# Fitting a nanobody to the surface of HesB

On the Fe-S cluster assembly protein HesB from Nocardioides, a helix, the loop that follows it and neighbouring strands form a surface rich in small and aliphatic side chains. The nanobody considered here covers this surface with residues from its three complementarity-determining regions (CDRs) and its framework.

Target sequence: MLTLTENASTIVKQLTHVPEAPETAGLRISGAAEEGFAVTAAGQPEAGDSVVEQDGAVVYLDATAAQQLDAMVLDAGVDDTGAVQFGLTAQA

Starting nanobody: EVQLVESGGGLVQAGGSLRLSCVASGITIAGDTMAWYRQPPGNERDWVATIYLNLTLFADSVKGRFTVSRDNAKNTLYLQMNSLEPEDTATYYCWDNDHDIWGQGTLVTVSS

Structure prediction before any mutation:
């Protein structure tokens, strides 16, 4: 099952810290490793998504991403331009 | 003085477009979580969109029609509204979560 670093969890939770925004807000990961994964903000899962919840952060995964990222860790950071960059590493 | 000032509202026909601006003074918005809200006449204020860094999230009622962007050099948040409907009629407010500051609002009226 995909796990999140503290940095990733913190970034995801910012999407829900706004009043009246959906509590189901989180990230959605879709696509495949061959083509590169897309990471977007989402208010709710799409049909057939897998759900990962950790420390109040929610990540939705399409079927391919759920299979390919099962043993991975999602990390996130903010680069010099202020943009979020996501990274994937293997679980220890 | 710390403030957010919205502008760009007005009267538009259904199907039209408007771009709202929210200019910040006295704070830097670049790292802040910010949001757009709207209050239809006689109704409660509703959440419209959130922006955190380059991540954006939209209420289902506006998804696909509205976009949000931020120009850090101008310290300005934008809301682009396309395919406007009469139900979009409201006073639109920007809000900075990190500083808990609201703008004064800008009125958008969409005629049928």

All structures and binding outcomes here are computer predictions, not measurements. Each variant is made from the current lead, initially the starting nanobody, and compared with it. Numbering is sequential along each chain rather than by an antibody scheme, and residues belong to the nanobody unless assigned to HesB.

## CDR1 and CDR2 along the helix

The first variant combines T50→Y and L57→Y in CDR2, where T50 rests against HesB V18 and L57 against HesB A41 and A42. It is a much poorer predicted binder. No reliable binding arrangement emerges; at least one tyrosine may be too bulky or too polar, but their effects cannot be separated.

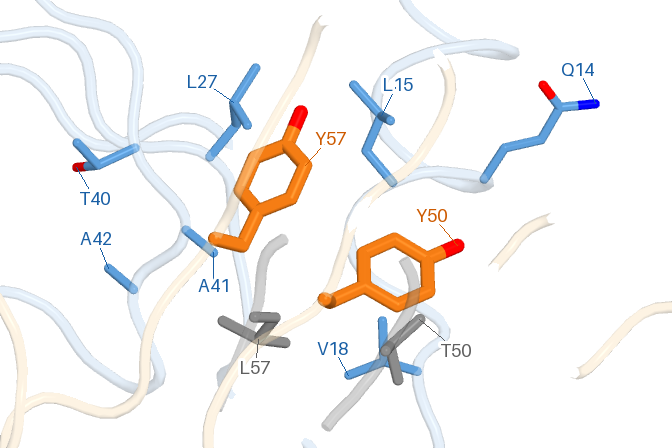
T50→Y and L57→Y near HesB V18, A41 and A42, with old side chains gray, new ones orange and target residues blue. Only one of the repeated predictions is pictured each time, with dashes for its possible hydrogen bonds; the discussion ignores those that don't recur across predictions.

Y52→R replaces a ring that lies against I11 and Q14 of the HesB helix. By the model, this variant is far less likely to bind. It cannot be placed with confidence, which suggests that a flexible, charged side chain substitutes badly for a flat aromatic face here.

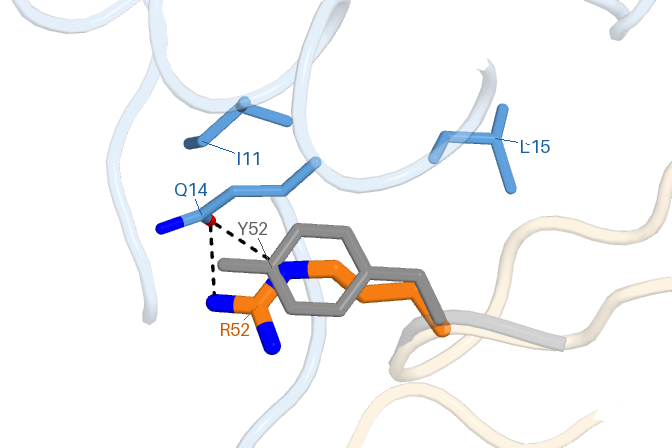
Y52→R beside HesB I11, Q14 and L15.

Next come T33→L in CDR1 and N54→W in CDR2. T33 hydrogen-bonds to HesB Q14, while N54 touches HesB A83 and hydrogen-bonds to the backbone of HesB V84. The result is a much poorer predicted binder, with no dependable complex. Both mutations put hydrophobic bulk where a polar residue forms a hydrogen bond, and either could be responsible.

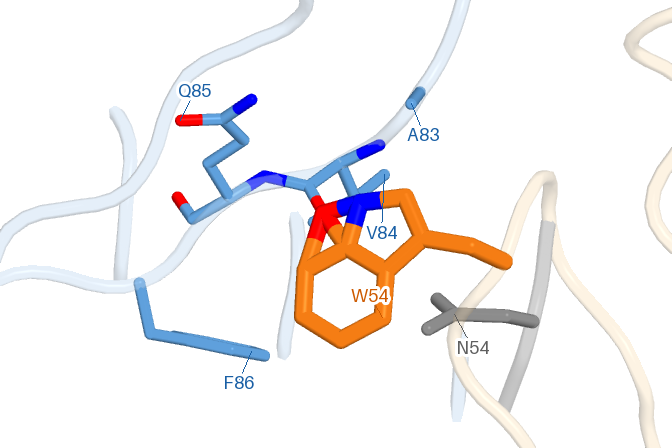
N54→W beside HesB A83, V84, Q85 and F86.

Y52→M with N54→L alters the ring on HesB I11 and Q14 and the amide beside HesB A83 and V84. The model finds this variant far less likely to bind and leaves its placement uncertain. Hydrophobic character alone apparently does not satisfy at least one of these positions.

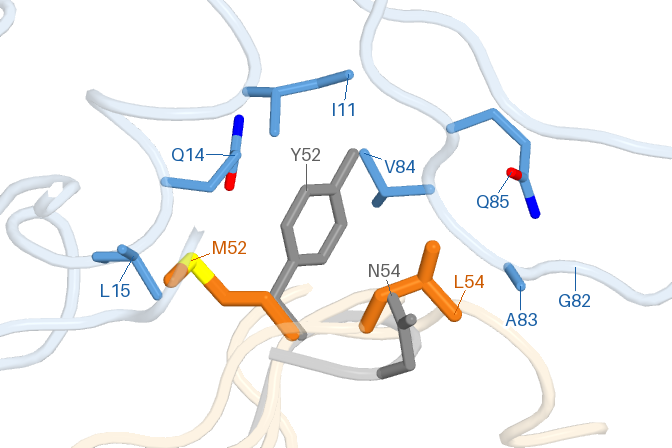
Y52→M and N54→L, overlaid on the earlier design's pose, near HesB I11, Q14, A83 and V84.

## CDR2 between the helix and the strands

L57→F changes only the leucine that touches HesB A41 and A42. This variant is a much better predicted binder and becomes the current lead. F57 keeps both alanine contacts and also reaches HesB L15, T16, A25 and G43, so the ring probably fills a space between helix and strand that leucine leaves partly empty. Nearby, T50 trades HesB V18 for HesB L15, and framework W47 picks up the V18 contact.

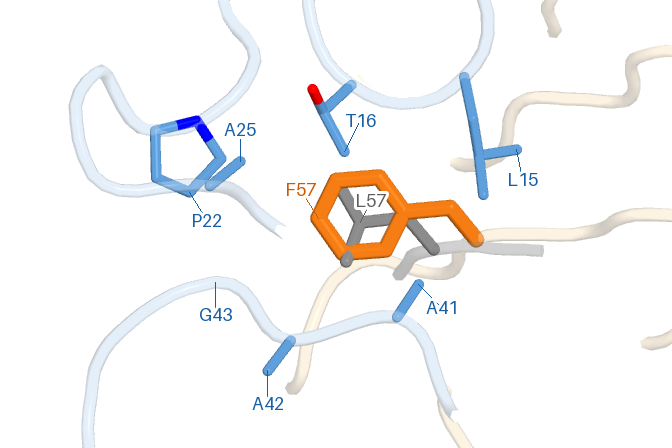
L57→F among HesB L15, T16, A25, A41, A42 and G43.

L53→F and N54→H change adjacent residues. L53 lies against HesB V78 and V84, while N54 touches HesB A83 and V84 and bonds to the latter's backbone. The pair gives a much poorer predicted binder with no settled position. Histidine may disturb the hydrogen bond, or the two rings may crowd the strand.

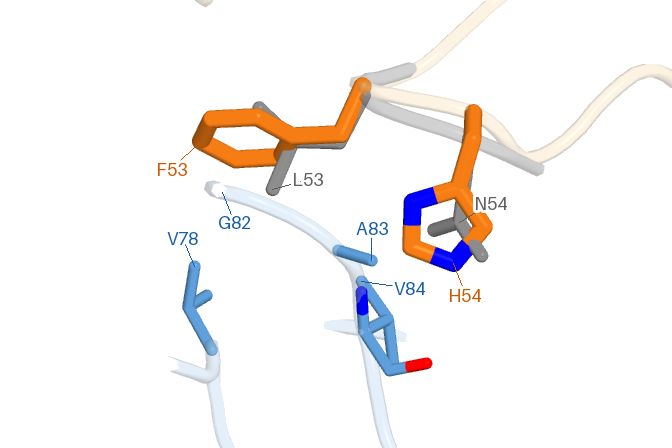
L53→F and N54→H, overlaid on the earlier design's pose, near HesB V78, G82, A83 and V84.

T56→W and F57→E replace a threonine that only grazes HesB L15 and A41 and the ring seated between helix and strand. This variant is far less likely to bind, by the model, and its contacts cannot be assigned. Burying glutamate among nonpolar groups is a plausible cost, although the tryptophan may contribute.

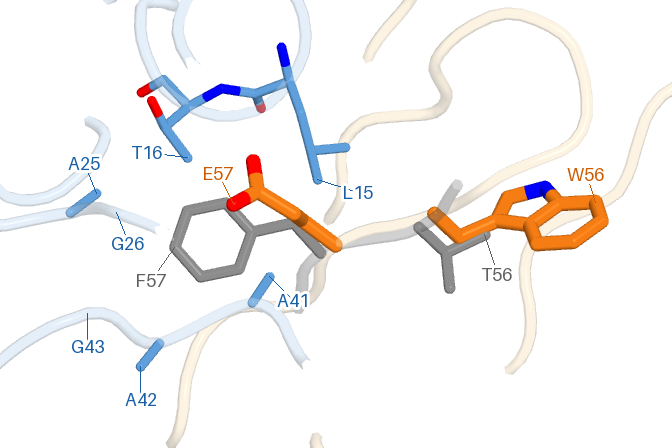
T56→W and F57→E, overlaid on the earlier design's pose, near HesB L15, A25, A41 and A42.

Y52→D and L53→T change the residues covering HesB I11 and Q14 and HesB V78 and V84, respectively. A much poorer predicted binder results, without a trustworthy complex. Both replacements are smaller and more polar, and probably cover these largely hydrophobic patches less well.

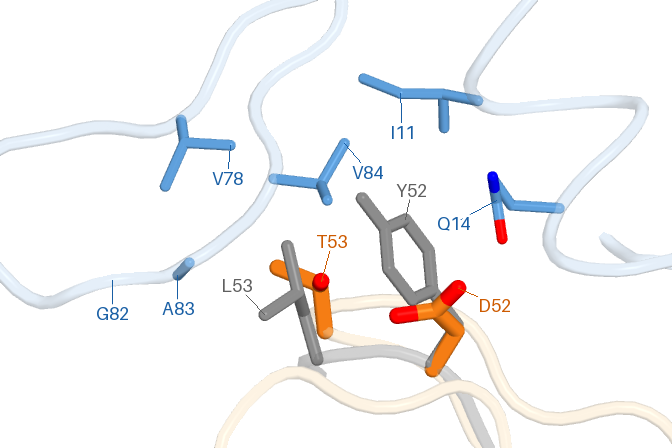
Y52→D and L53→T, overlaid on the earlier design's pose, near HesB I11, Q14, V78 and V84.

T50→I exchanges the threonine touching HesB L15 for another branched residue. The model rates the variant far less likely to bind and cannot position it reliably. Together with the earlier variant containing Y50, this suggests that the site has little spare room or needs the hydroxyl.

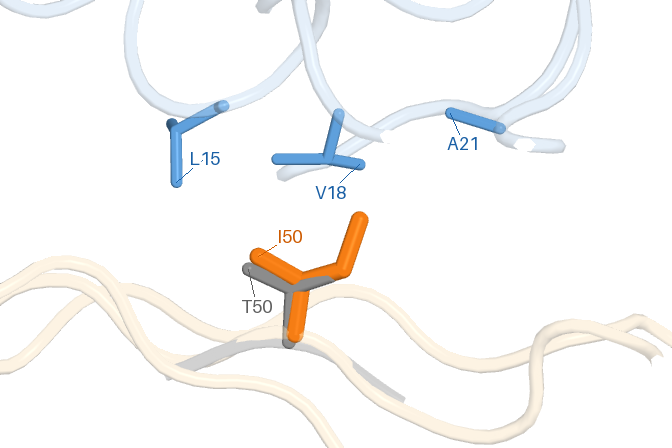
T50→I near HesB L15, V18 and A21.

F57→N puts a small amide in place of the ring touching HesB L15, T16, A25 and A41 to G43. It makes a much poorer predicted binder. N57 retains only HesB L15 and A41 as partners, supporting the inference that broad nonpolar coverage matters at this position.

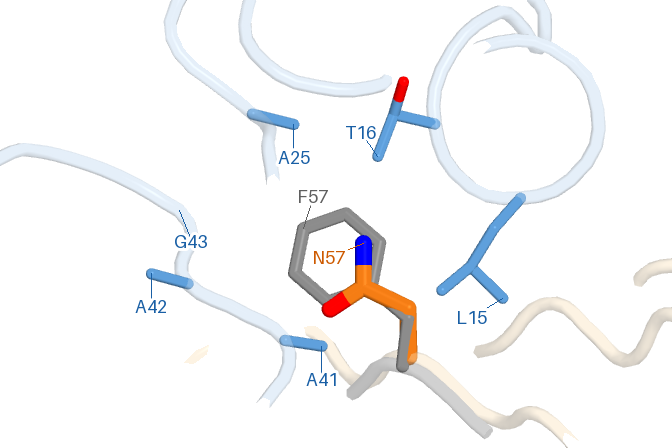
F57→N among HesB L15, T16, A25, A41, A42 and G43.

## CDR1 and CDR3 where the helix meets the loop

T33→R is paired with T56→S. In the current lead, T33 hydrogen-bonds to both the side chain and backbone of HesB Q14, whereas T56 merely brushes HesB L15 and A41. By the model, the variant is far less likely to bind. Its placement is unresolved; arginine may be too long to reproduce threonine's bonds, though the serine is not tested separately.

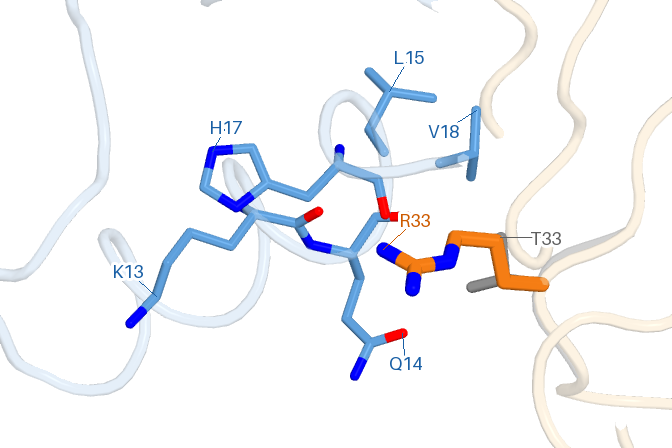
T33→R, overlaid on the earlier design's pose, near HesB K13, Q14 and H17.

T33→S and W95→L alter that same partner of HesB Q14 and a CDR3 tryptophan lying on HesB V18 and P19. This is a much poorer predicted binder. The nanobody shifts: S33 only skims HesB G87 and L88, L95 has no stable contact, Y37 loses HesB E20, and L53 loses HesB V78. One or both original residues probably help to set the binding orientation.

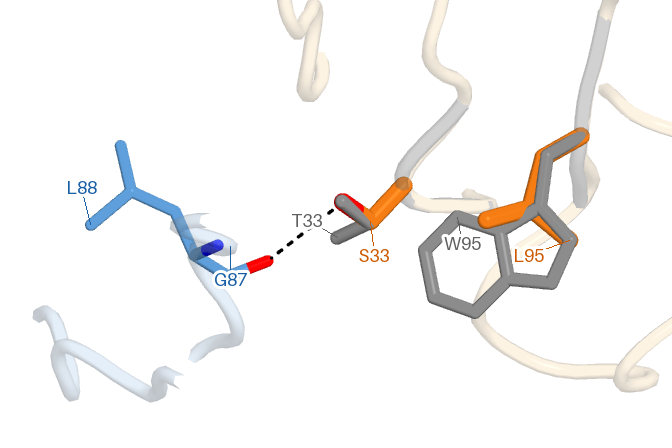
T33→S and W95→L, with the old binder overlaid on the new pose and HesB G87 and L88 shown.

## The strand around HesB V84

L53→F is now combined with L55→K. L53 contacts HesB V78 and V84, and L55 sits among HesB L15, V84 and F86. The model judges the variant far less likely to bind and finds no convincing arrangement. Lysine's charge in a hydrophobic cluster is a likely cause, although this pair cannot establish that.

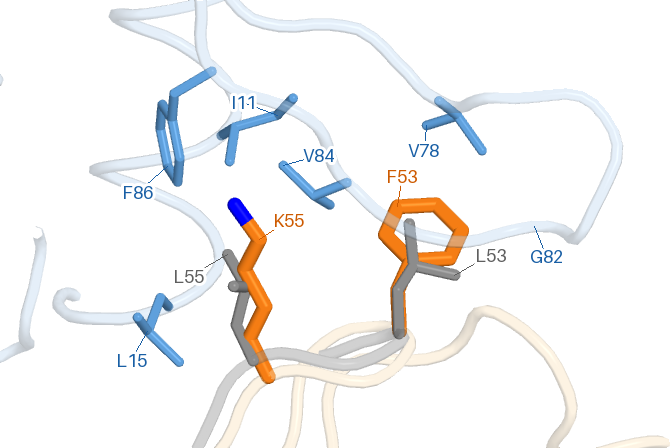
L53→F and L55→K, overlaid on the earlier design's pose, near HesB L15, V78, V84 and F86.

L55→W alone enlarges the residue facing HesB L15, V84 and F86. It yields a much poorer predicted binder whose position is uncertain. Since tryptophan is also hydrophobic, the cluster seems to select for size and shape as well as nonpolar character.

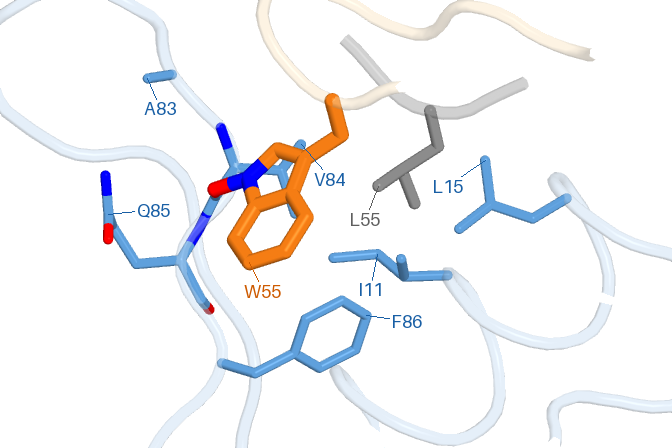
L55→W near HesB I11, L15, V84 and F86.

## CDR3 and the neighbouring loops

Another variant joins L53→F, over HesB V78 and V84, with D98→N at a CDR3 position that has no persistent target contact. It is a better predicted binder, and both mutations enter the current lead. F53 keeps both valine contacts and adds HesB G82, while N98 remains without a steady partner. Wider coverage by the ring could explain the gain, but so could the loss of a negative charge. F53 is evidently tolerated here, which points toward H54 and K55 as the liabilities in its earlier pairings.

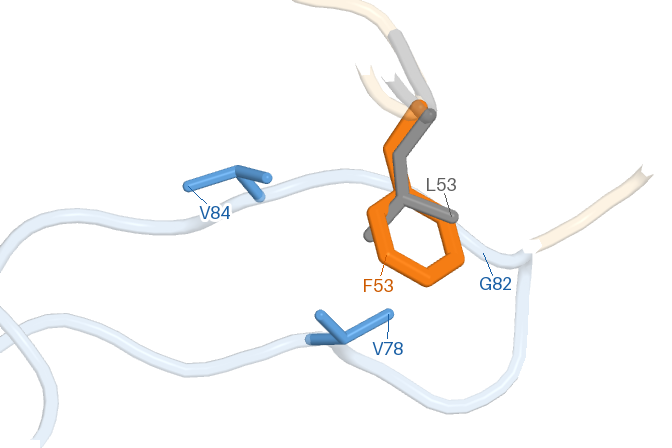
L53→F beside HesB V78, G82 and V84.

N98→D restores the aspartate while D100→K reverses a nearby charge; neither outgoing residue contacts HesB steadily. The variant is more likely to bind, by the model, and becomes the current lead. D98 just grazes HesB Q14, and K100 has no stable target partner. Elsewhere, N97 gains a hydrogen bond to the backbone of HesB H17 and a contact with HesB V18, which W95 gives up, and Y52 reaches HesB L15. The mutated residues' own contacts do not explain the gain, which may come from CDR3 settling differently.

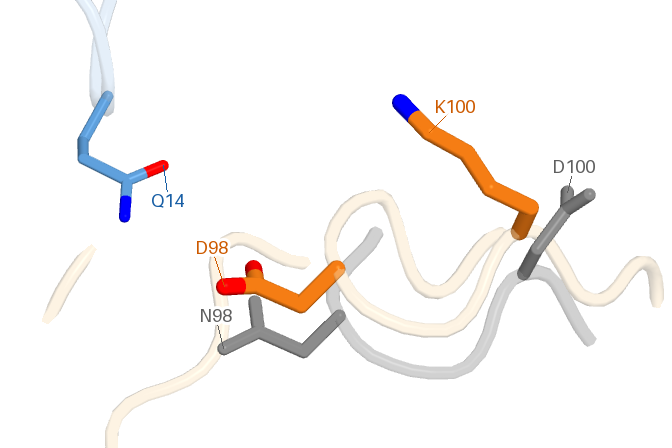
N98→D and D100→K, shown with HesB Q14.

T33→H and F57→I change the hydrogen-bonding partner of HesB Q14 and the ring whose neighbours include HesB L15, A25 and A42. The outcome is a much poorer predicted binder with no well-defined complex. Histidine may not fit threonine's place, and isoleucine may lack the ring's reach.

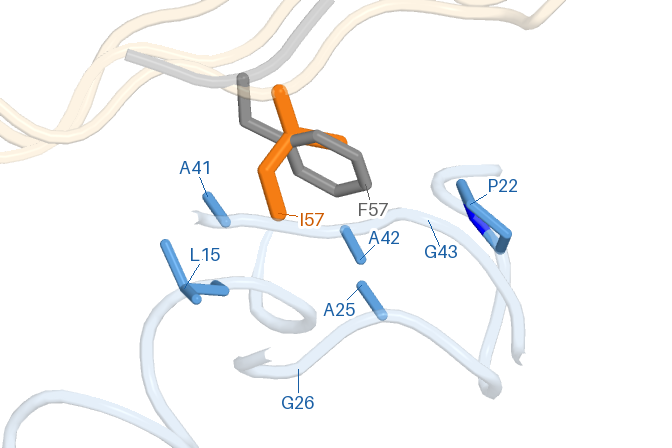
F57→I among HesB L15, A25, A41, A42 and G43.

N54→D introduces a charge at the residue that touches HesB A83 and bonds to the backbone of HesB V84. By the model, the variant is about as likely to bind, and the current lead stays. D54 preserves both interactions, although F53 loses its contact with HesB V84. Set beside the paired variants containing W54, L54 or H54, this suggests that compact shape and hydrogen bonding matter more here than neutrality.

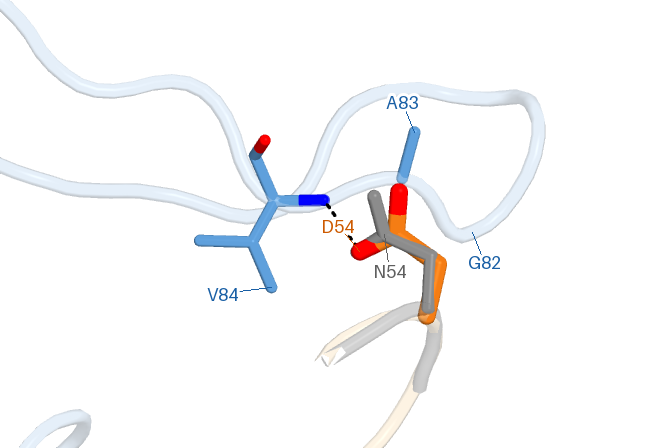
N54→D beside HesB G82, A83 and V84.

## The whole interface

The best design carries L53→F, L57→F and D100→K, with position 98 back at its original aspartate. It is a much better predicted binder than the starting nanobody, and its interface is modelled with confidence.

Final nanobody: EVQLVESGGGLVQAGGSLRLSCVASGITIAGDTMAWYRQPPGNERDWVATIYFNLTFFADSVKGRFTVSRDNAKNTLYLQMNSLEPEDTATYYCWDNDHKIWGQGTLVTVSS

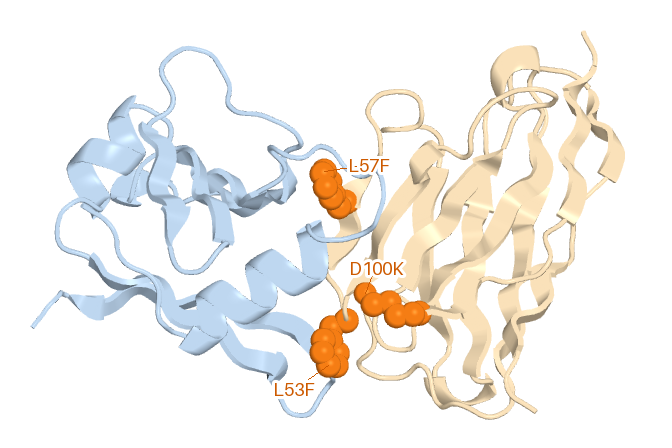
The final complex, with HesB pale blue, the nanobody pale orange and side chains that differ from the start as orange spheres.

The predictions favor a closely fitted, largely hydrophobic CDR2. Phenylalanine at 57, the only improvement isolated by a single mutation, spans the space from HesB L15 and T16 to HesB A41 and A42. Tyrosine suits position 52 on the helix, leucine suits 55 against HesB L15, V84 and F86, and phenylalanine or leucine at 53 covers HesB V78 and V84.

Around these, the predictions favor small polar residues: threonine at 33 to bond with HesB Q14, threonine at 50, and asparagine or aspartate at 54 to meet the backbone of HesB V84. Aromatic Y37, W47 and W95, together with N97, hold the HesB loop from H17 to P22, and CDR3 changes outside direct contact may help indirectly. The changes to avoid, by the model, are extra bulk at 50 or 55, arginine at 52 and a small polar residue at 57. Paired mutations also caution against large residues at 33 or 54 and against charge at 55 or 57.